Side-chain chemistry of a nanobody against an ArsR family regulator

A protein surface that mixes hydrocarbon with charged and polar groups poses a chemical problem. Covering the hydrocarbon releases water favorably, but burying a polar group carries a cost unless the binder supplies a partner for it. The site studied here was a largely helical surface of this kind, on an ArsR family transcriptional regulator from Candidatus Thorarchaeota, and the binder was a nanobody (VHH) of 115 residues.

Target sequence: MVIVGRWKVDSDTSDEPVYELIQLMSSLNDTRRAILLALAHIYPRSVSGVQLSRLIGYSGKSRSLYRGVISHLKENEMIQIDQLTPKLYAIRINNEHPLLTILVDLCKVHGKLSRKMYLKALEEE

Starting nanobody sequence: QLQLVESGGGLVQAGGSMRLSCAASRNIGSLYMGWHRQAPGKQRELVAKILLSEPDYIDSVKGRFTISRDNTKNTVYLQMNSLKVEDTAVYYCYALDVVDGTEYWGQGTQVTVSS

This is the structural model for those sequences.
């Protein structure tokens, strides 16, 4: 993705981590982006795999494909997973990731209404 | 989809002030917002941007323009003081979604500075 000229105000490099975040996110498919966005909005809250699939509208697709997506994000250190029981996971965005912490901060500062919507969806189960 | 709607433009005397507003149709945490302008016969240029409450400006407007964002109203503002004739342009609200790189543009609002 090449958006550098539109966002560069002068020779300031303070926005370079934002451009790297955009590049990271653009390398992912829609499902992975949706997962990271939802998890960023609700951070530091953790959710189960079932709750997360519901938040992002993941329907009509196989469990093995969904598990593959979660495994990919874990292997790339984009999410943290705590296994609570043999069948239950707690999933949270990895806020120690140098680029995803920017997404978390953006959601914290600018996404308060969207956060309320995500949290409300979790309560409706 | 997200829509951006500008307001506040019009005619103003040189040395005067004007405040532009841009309302986003929904709250999305991943938006990086700013203002561009396009003067007659010129290319569209970035004027100001704001990320995590940290503003940034092109040199020609520093000290005269102030960008701010009200996160409770999904609205970004551009306060323009000490206006000059060369500030005459159509001003566009602009947003970049850092998750997928999607760009959103407002329809523009005319600012005309008369001597």
């Amino acid at each position: 993705m090449v958006i550098v000229g539109r966002w560069k105000v002068d020779s300031d490099t303070s926005d370079e981590p934002v451009y790297e975040l955009i590049q990271l996110m653009s390398s992912l498919n829609d499902t992975r982006r949706a997962i990271l966005l939802a998890l960023a909005h609700i951070y530091p809250r953790s959710v189960s795999g079932v709750q997360l699939s519901r938040l992002i509208g993941y329907s009509g697709k196989s469990r093995s494909l969904y598990r593959g997506v979660i495994s990919h994000l874990k292997e790339n250190e984009m999410i943290q997973i705590d296994q609570l029981t043999p069948k239950l996971y707690a999933i949270r965005i990895n806020n120690e990731h140098p680029l995803l912490t920017i997404l978390v901060d953006l959601c914290k500062v600018h996404g308060k209404l969207s956060r309320k919507m995500y949290l409300k969806a979790l309560e409706e189960e | 989809q997200l829509q951006l709607v500008e307001s506040g433009g019009g005619l103003v005397q040189a040395g005067g002030s004007m405040r532009l507003s841009c309302a986003a149709s929904r709250n999305i945490g991943s938006l990086y917002m700013g203002w561009h302008r396009q003067a007659p016969g010129k290319q569209r240029e970035l004027v100001a941007k704001i990320l995590l409450s940290e503003p940034d400006y092109i040199d020609s407007v520093k000290g005269r323009f102030t960008i701010s964002r009200d996160n409770t109203k999904n609205t970004v503002y551009l306060q323009m003081n000490s206006l000059k004739v060369e500030d005459t342009a159509v001003y566009y609200c602009y947003a970049l979604d850092v998750v997928d790189g999607t760009e959103y543009w407002g329809q523009g609002t005319q600012v005309t500075v008369s001597s």

Every structure and every effect on binding was a computational judgment drawn from a predicted interface, and none was measured. Residues were numbered sequentially along each chain, without an antibody numbering scheme. Each design placed a mutation in the parent sequence, meaning the best sequence up to that point. The starting nanobody could not be placed on the target with confidence.

1. In silico, the affinity of the G29D variant, altered in CDR1, improved over that of the starting sequence. A credible complex emerged, in which the binder's Asp29 lay against target His110 and formed a hydrogen bond to target Ser114. Glycine has no side chain to offer and leaves a loop flexible, so aspartate may have helped both by meeting this polar stretch of helix and by restraining CDR1. G29D was carried forward.

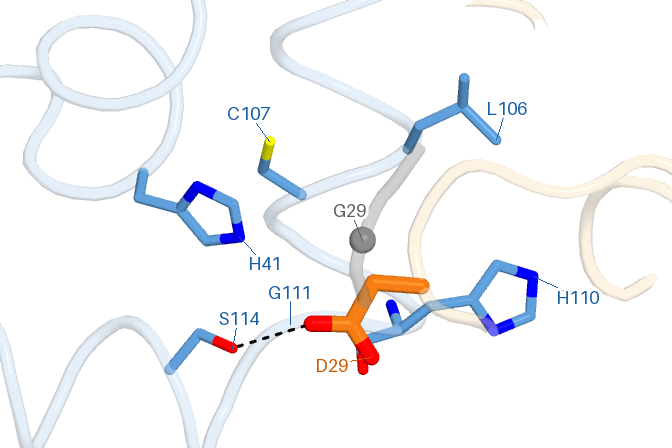
G29D near target Leu106, His110 and Ser114, with the old side chain in gray, the new one in orange and target residues in blue. Each close-up shows one of several predicted models, with close polar atoms joined by dashes; the text goes by what most predictions agree on, which may be fewer bonds.

2. Versus the parent sequence, the D56T variant in CDR2 was predicted to be the weaker binder. Asp56 had only grazed target Gly5 and Arg6, yet with threonine the binding geometry became uncertain. The mutation removed a negative charge and introduced a branch next to the backbone, but such faint contacts did not explain the loss. Asp56 was kept.

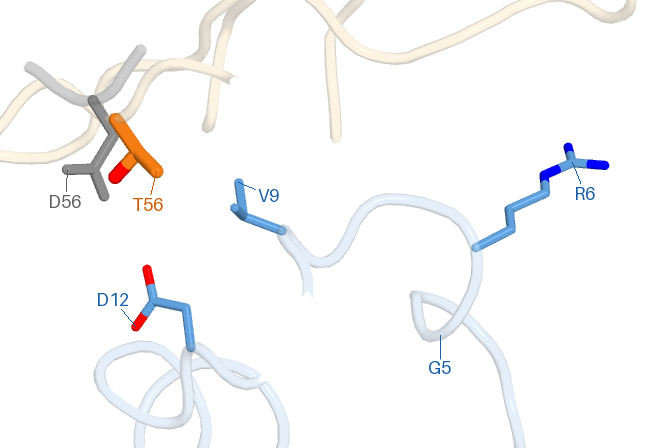
D56T with target Gly5, Arg6, Val9 and Asp12.

3. According to the prediction, I58M in CDR2 made the binder far worse at holding the target. Ile58 had rested against target Trp7, and the methionine variant gave no reliable complex. Both side chains are hydrophobic, but isoleucine is branched and fairly rigid, whereas methionine is long and flexible. The compact shape probably suited the indole ring better, and Ile58 stayed.

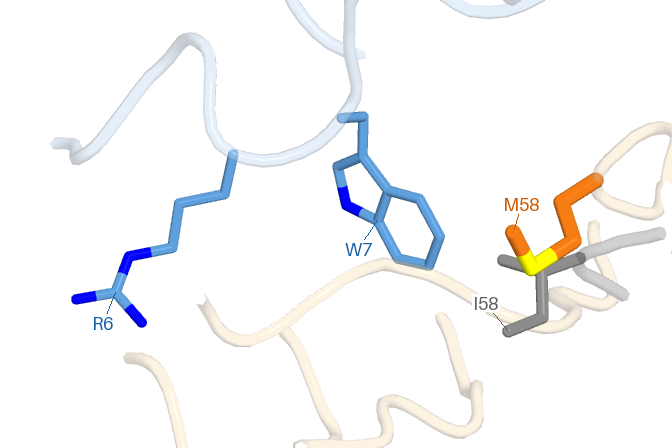
I58M beside target Arg6 and Trp7.

4. With G101N in CDR3, the binder's modelled hold on the target was much weaker. Gly101 had just brushed target Ile22 and Ser26, and with asparagine the nanobody had no well-defined position. A glycine that close to a helix may leave no room for a side chain, or may adopt backbone angles that other residues find costly. The mutation was dropped.

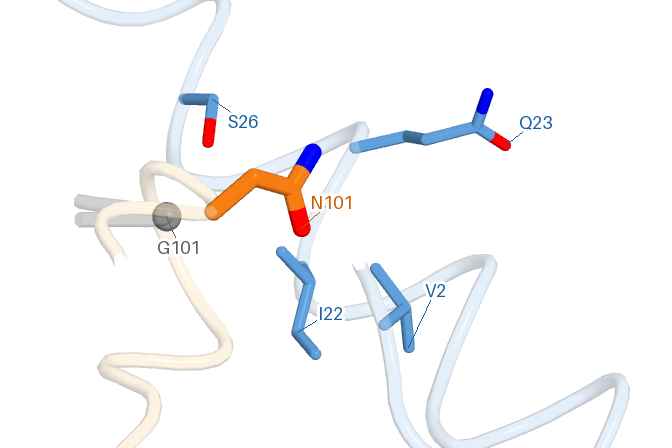
G101N laid onto the parent's pose, with target Ile22, Gln23 and Ser26.

5. Under L51V in CDR2, predicted binding was severely impaired. Leu51 had contacted target Val18 and Leu106 while its backbone made a hydrogen bond to target His110, so it linked two helical segments distant in sequence. The valine variant could not be placed reliably. Valine is one carbon shorter and plausibly failed to span the same gap, a reminder that similar chemistry does not guarantee similar reach. Leu51 was retained.

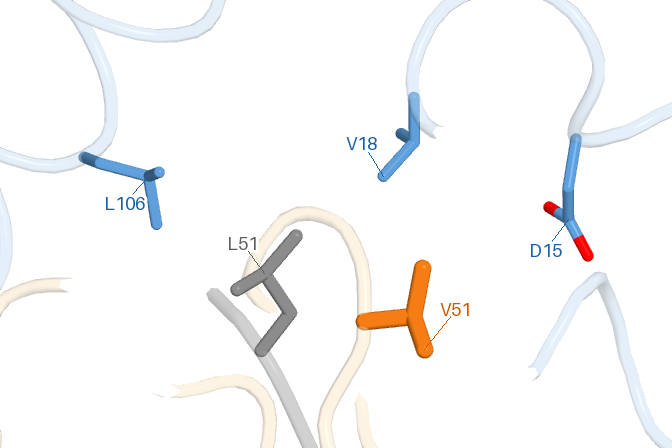
L51V laid onto the parent's pose, with target Asp15, Val18 and Leu106.

6. Judged against the parent sequence, the computed hold of the CDR3 variant V98W was far looser. Val98 had nestled against target Ile22 and Leu106, and no convincing arrangement was found with tryptophan. This part of the target was nonpolar, but the large, rigid indole presumably needed more space than it offered. Val98 remained.

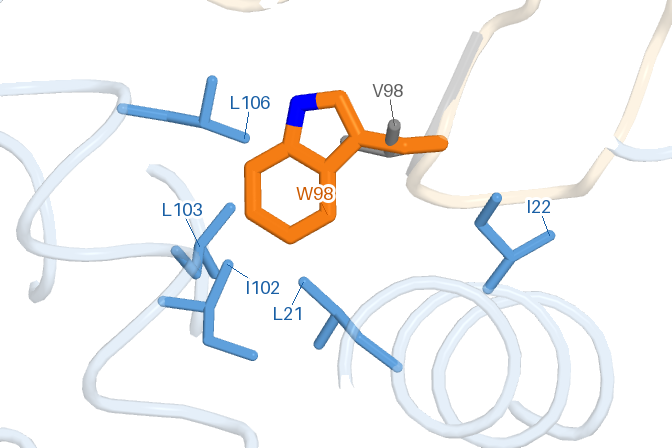
V98W laid onto the parent's pose, with target Leu21, Ile22, Leu103 and Leu106.

7. In silico, the affinity of the L52D variant in CDR2 declined sharply relative to the parent sequence. Leu52 had covered target Asp105, Leu106 and Val109, whereas aspartate left the complex unresolved. A carboxylate there would have to shed water beside hydrophobic side chains while approaching another acid, and both penalties may have contributed. Leu52 was kept.

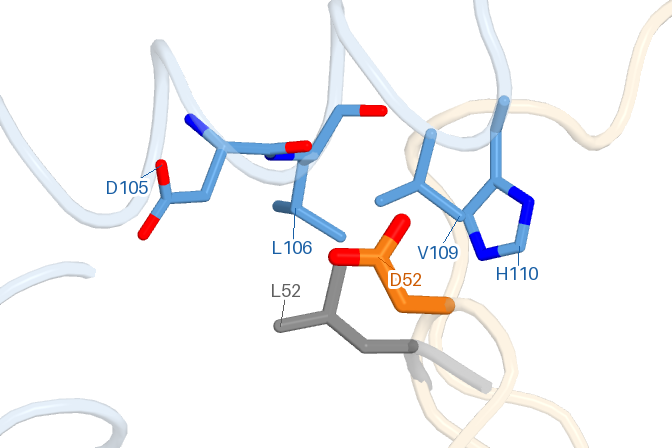
L52D laid onto the parent's pose, with target Asp105, Leu106 and Val109.

8. Compared with the parent sequence, the S30L variant in CDR1 was expected to be the stronger binder. Ser30 had made no consistent contact, while Leu30 reached target Leu106. The nanobody also shifted on the target, and its Asp29 lost the hydrogen bond to target Ser114. The added nonpolar burial apparently outweighed that loss, as can happen when water readily replaces a polar partner. S30L joined G29D in the parent sequence.

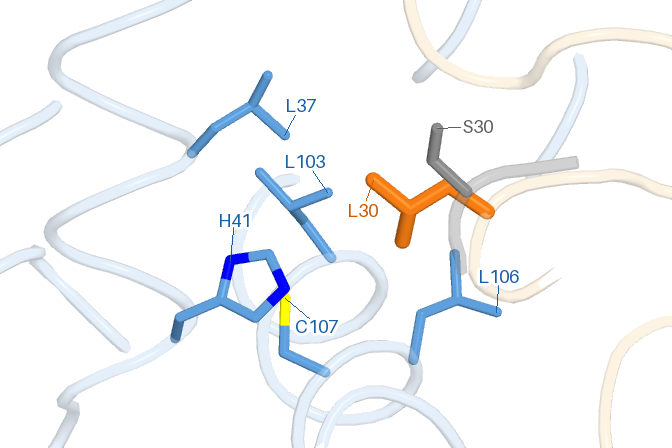
S30L with target Leu37, Leu103 and Leu106.

9. The prediction was that L96F in CDR3 made the binder much worse at holding the target. Leu96 had fitted against target Trp7 and Ile22, but with phenylalanine no trustworthy binding mode remained. An aromatic ring can pair well with tryptophan, provided there is room at a suitable angle. Here the broad, flat ring probably did not fit the space that leucine had filled, and Leu96 stayed.

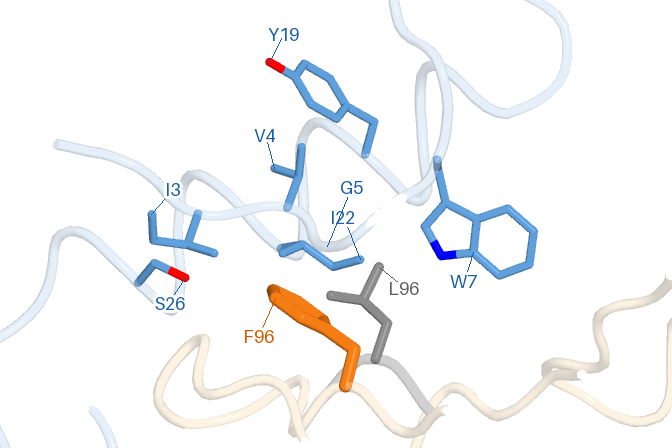
L96F with target Trp7, Tyr19 and Ile22.

10. In the Y94A variant, changed at the base of CDR3, the binder's predicted hold was essentially unchanged. Tyr94 had both touched and hydrogen-bonded to target Trp7. Ala94 still touched that residue, and the binder's Glu103 gained a hydrogen bond to it, while the backbone of binder Asp100 lost one to target Ser26. These exchanges seemed to balance, suggesting that the tyrosine ring was dispensable in this setting. With no advantage gained, the parent sequence kept Tyr94.

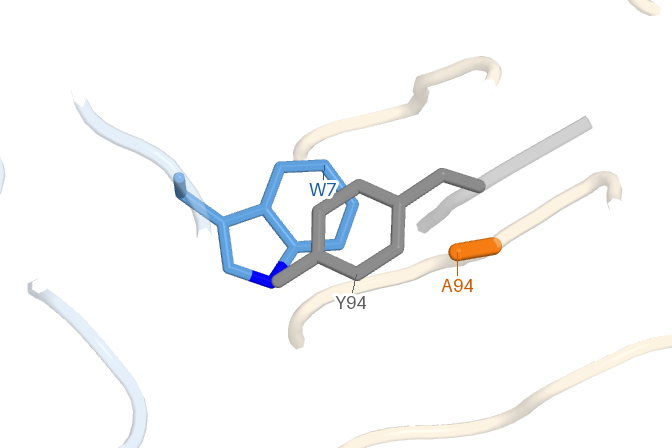
Y94A beside target Trp7.

11. Computed binding under G101Q in CDR3 was greatly impaired. Gly101 had been in glancing contact with target Ile3, Ile22 and Ser26, and the glutamine variant had no dependable placement. The longer amide thus fared like asparagine before it, which supported the inference that this position needed glycine's small size or backbone freedom. Gly101 was retained.

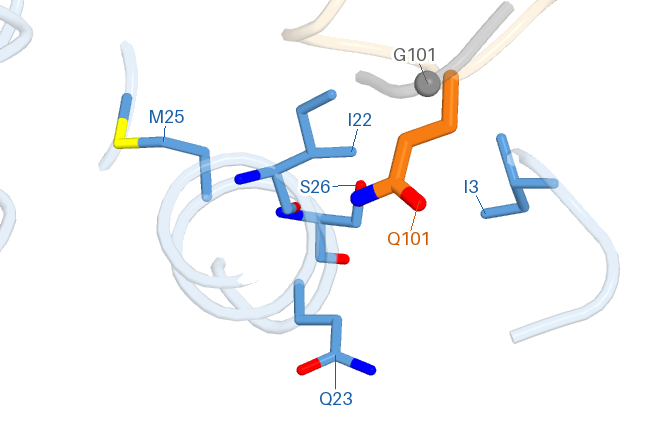
G101Q laid onto the parent's pose, with target Ile3, Ile22 and Ser26.

12. Set against the parent sequence, the V99W variant in CDR3 had a far looser modelled hold. Val99 had leaned on target Met25 and Leu37, and with tryptophan the orientation of the binder became doubtful. The fused rings may have been too wide or poorly shaped for this patch, although no reliable structure was available to confirm that. The mutation was discarded.

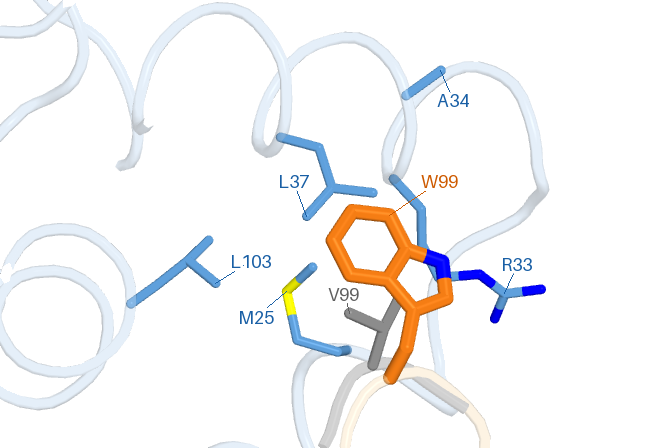
V99W laid onto the parent's pose, with target Met25, Arg33, Ala34 and Leu37.

13. In silico, the affinity of the D56S variant in CDR2 fell below that of the parent sequence. In this parent Asp56 had no persistent target contact, and Ser56 only skimmed target Val9 and Asp12. The contacts again offered no explanation. Since threonine and serine both lost ground, aspartate may have served indirectly, perhaps by supporting the shape of CDR2, and it stayed.

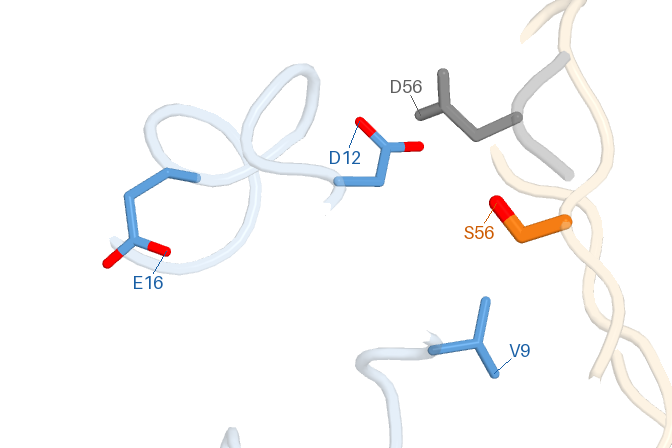
D56S with target Val9, Asp12 and Glu16.

14. Versus the parent sequence, the G34M variant at the end of CDR1 was predicted to be much the stronger binder. Gly34 had lain at the fringe of target Trp7, and Met34 made only light contact with target Tyr19. Elsewhere, the binder's Tyr32 settled against Tyr19, while its Lys49 and Tyr94 drew away from Trp7. The direct contact seemed too slight for so large a gain, so methionine may have acted by filling space and repositioning its neighbors. G34M was carried forward with G29D and S30L.

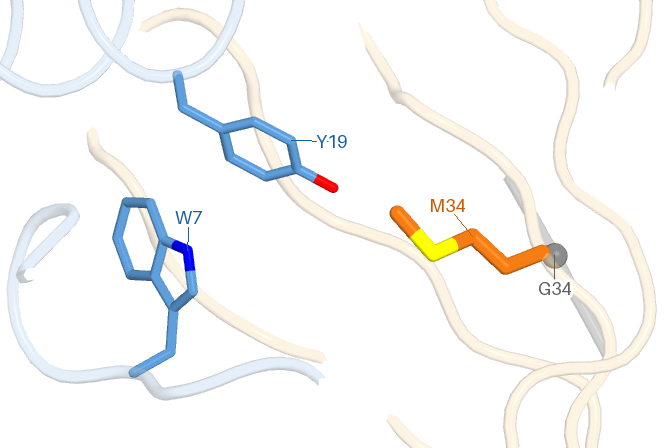
G34M with target Trp7 and Tyr19.

15. According to the prediction, L96M in CDR3 left the binder far worse at holding the target. Leu96 by then contacted target Trp7, Tyr19 and Ile22, and Met96 kept Trp7 and Ile22 but lost Tyr19. The binder's Asp56 also came close to target Asp12 and Asp15, where like charges would repel. Taken with the phenylalanine result, this suggested that leucine's branched shape mattered beyond its hydrophobicity. Leu96 was kept.

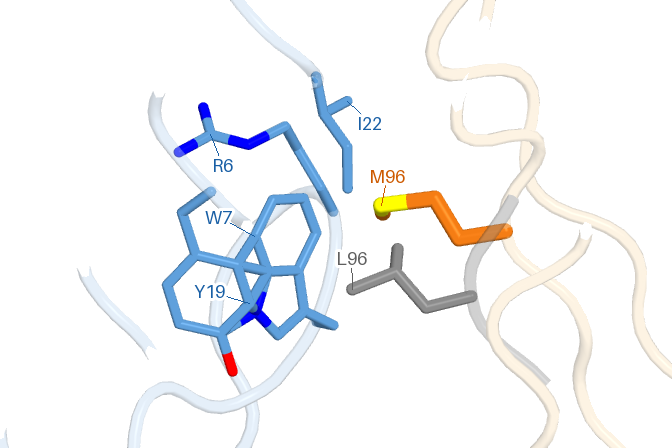
L96M with target Trp7, Tyr19 and Ile22.

16. With V99Y in CDR3, the binder's computed hold on the target was stronger. In this parent Val99 contacted target Arg33 and Leu37. Tyr99 preserved those contacts, reached target Met25 and formed a hydrogen bond to the backbone of target Ala34, while the binder's Leu30 gained contact with Leu37. Tyrosine is narrower than tryptophan and ends in a hydroxyl, which could explain their opposite outcomes, although tryptophan had been tried before Met34 was present. V99Y entered the parent sequence.

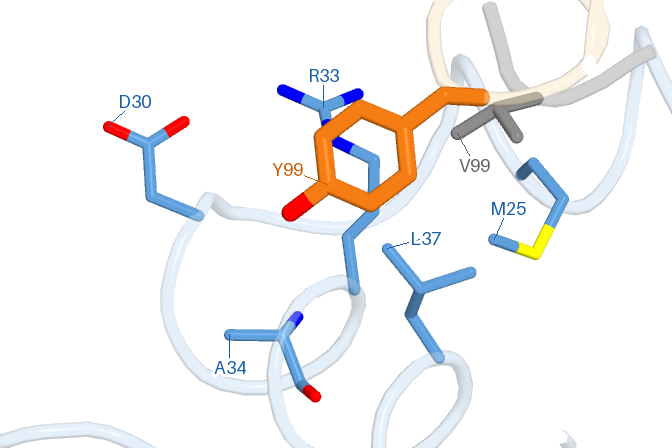
V99Y with target Met25, Arg33, Ala34 and Leu37.

17. Under I28V in CDR1, predicted binding was impaired. Neither isoleucine nor valine made lasting contact with the target, but the hydrogen bond from the backbone of binder Leu51 to target His110 disappeared. Ile28 may have supported the binding loops from within, so that trimming a single carbon was felt in CDR2. Ile28 remained.

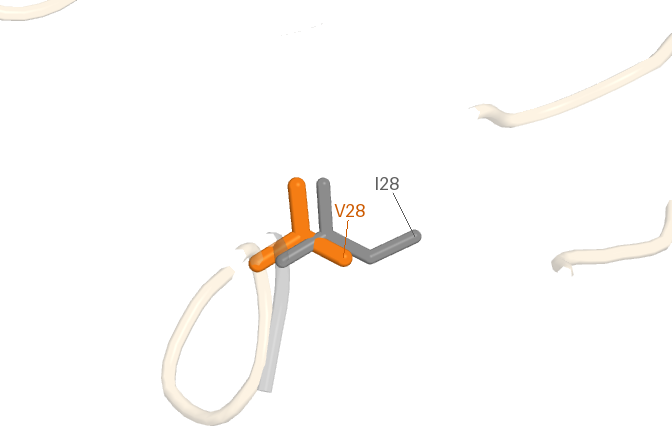
I28V in the binder, with no target residue close enough to be drawn.

18. Judged against the parent sequence, the modelled hold of the CDR1 variant Y32N was far looser. Tyr32 had lain against target Val18 and Tyr19 and hydrogen-bonded to target Asp15, whereas asparagine yielded no credible complex. Asparagine can form hydrogen bonds too, but it probably lacked both the reach and the broad ring surface needed here. Tyr32 was retained.

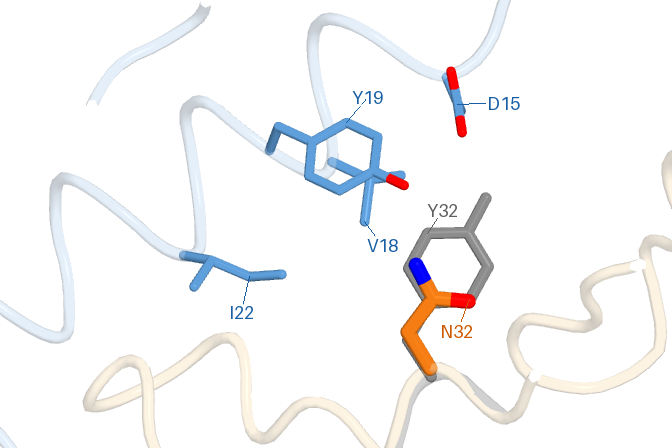
Y32N laid onto the parent's pose, with target Asp15, Val18 and Tyr19.

The best sequence overall was that of design 16, which combined G29D, S30L, G34M and V99Y. It was predicted to bind far better than the starting nanobody, and its interface was modelled with confidence.

Final nanobody sequence: QLQLVESGGGLVQAGGSMRLSCAASRNIDLLYMMWHRQAPGKQRELVAKILLSEPDYIDSVKGRFTISRDNTKNTVYLQMNSLKVEDTAVYYCYALDVYDGTEYWGQGTQVTVSS

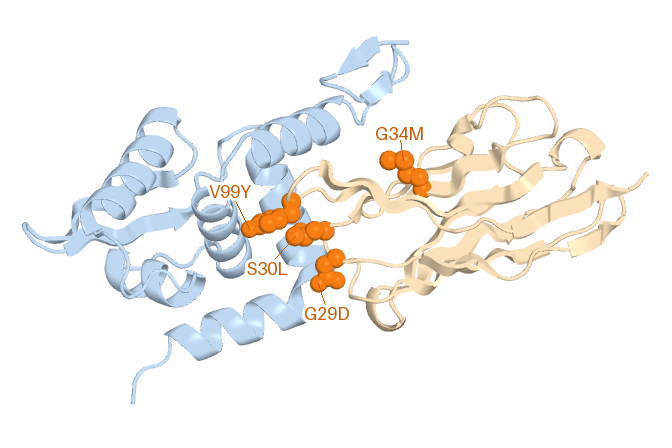
The whole final complex, with the target in pale blue, the binder in pale orange and the side chains that differ from the start as orange spheres.

For this target, the predictions favored a closely fitted hydrophobic center. The binder's Leu30, Leu51, Leu52 and Val98 converged on target Leu106, and its Leu96 met target Trp7, Tyr19 and Ile22, so these positions suited branched aliphatic side chains of particular lengths. Tyrosine was favored at binder positions 32 and 99, where a residue could cover nonpolar surface and also hydrogen-bond, to target Asp15 and the Ala34 backbone respectively. Polar contacts completed the interface: the binder's Asp29 and framework residues Arg69 and Asn71 gathered at target His110, and its Lys49 formed a salt bridge with target Asp15, although positions 49, 69 and 71 were never varied.

The predictions also favored Ile28, Met34, Asp56, Ile58 and Gly101 in the binder, none of them a major contact in the final complex. Aspartate at 56 had been preferred to serine and threonine in earlier parents, though it ended up near the like charge of target Asp15. The binder changes to avoid were tryptophan at 98 or 99, phenylalanine or methionine at 96, methionine at 58, an acid at 52, an amide side chain at 101, and the shorter replacements tried at 28, 32 and 51. Added bulk improved predicted binding at 30, 34 and 99, apparently because the new side chains matched the space available.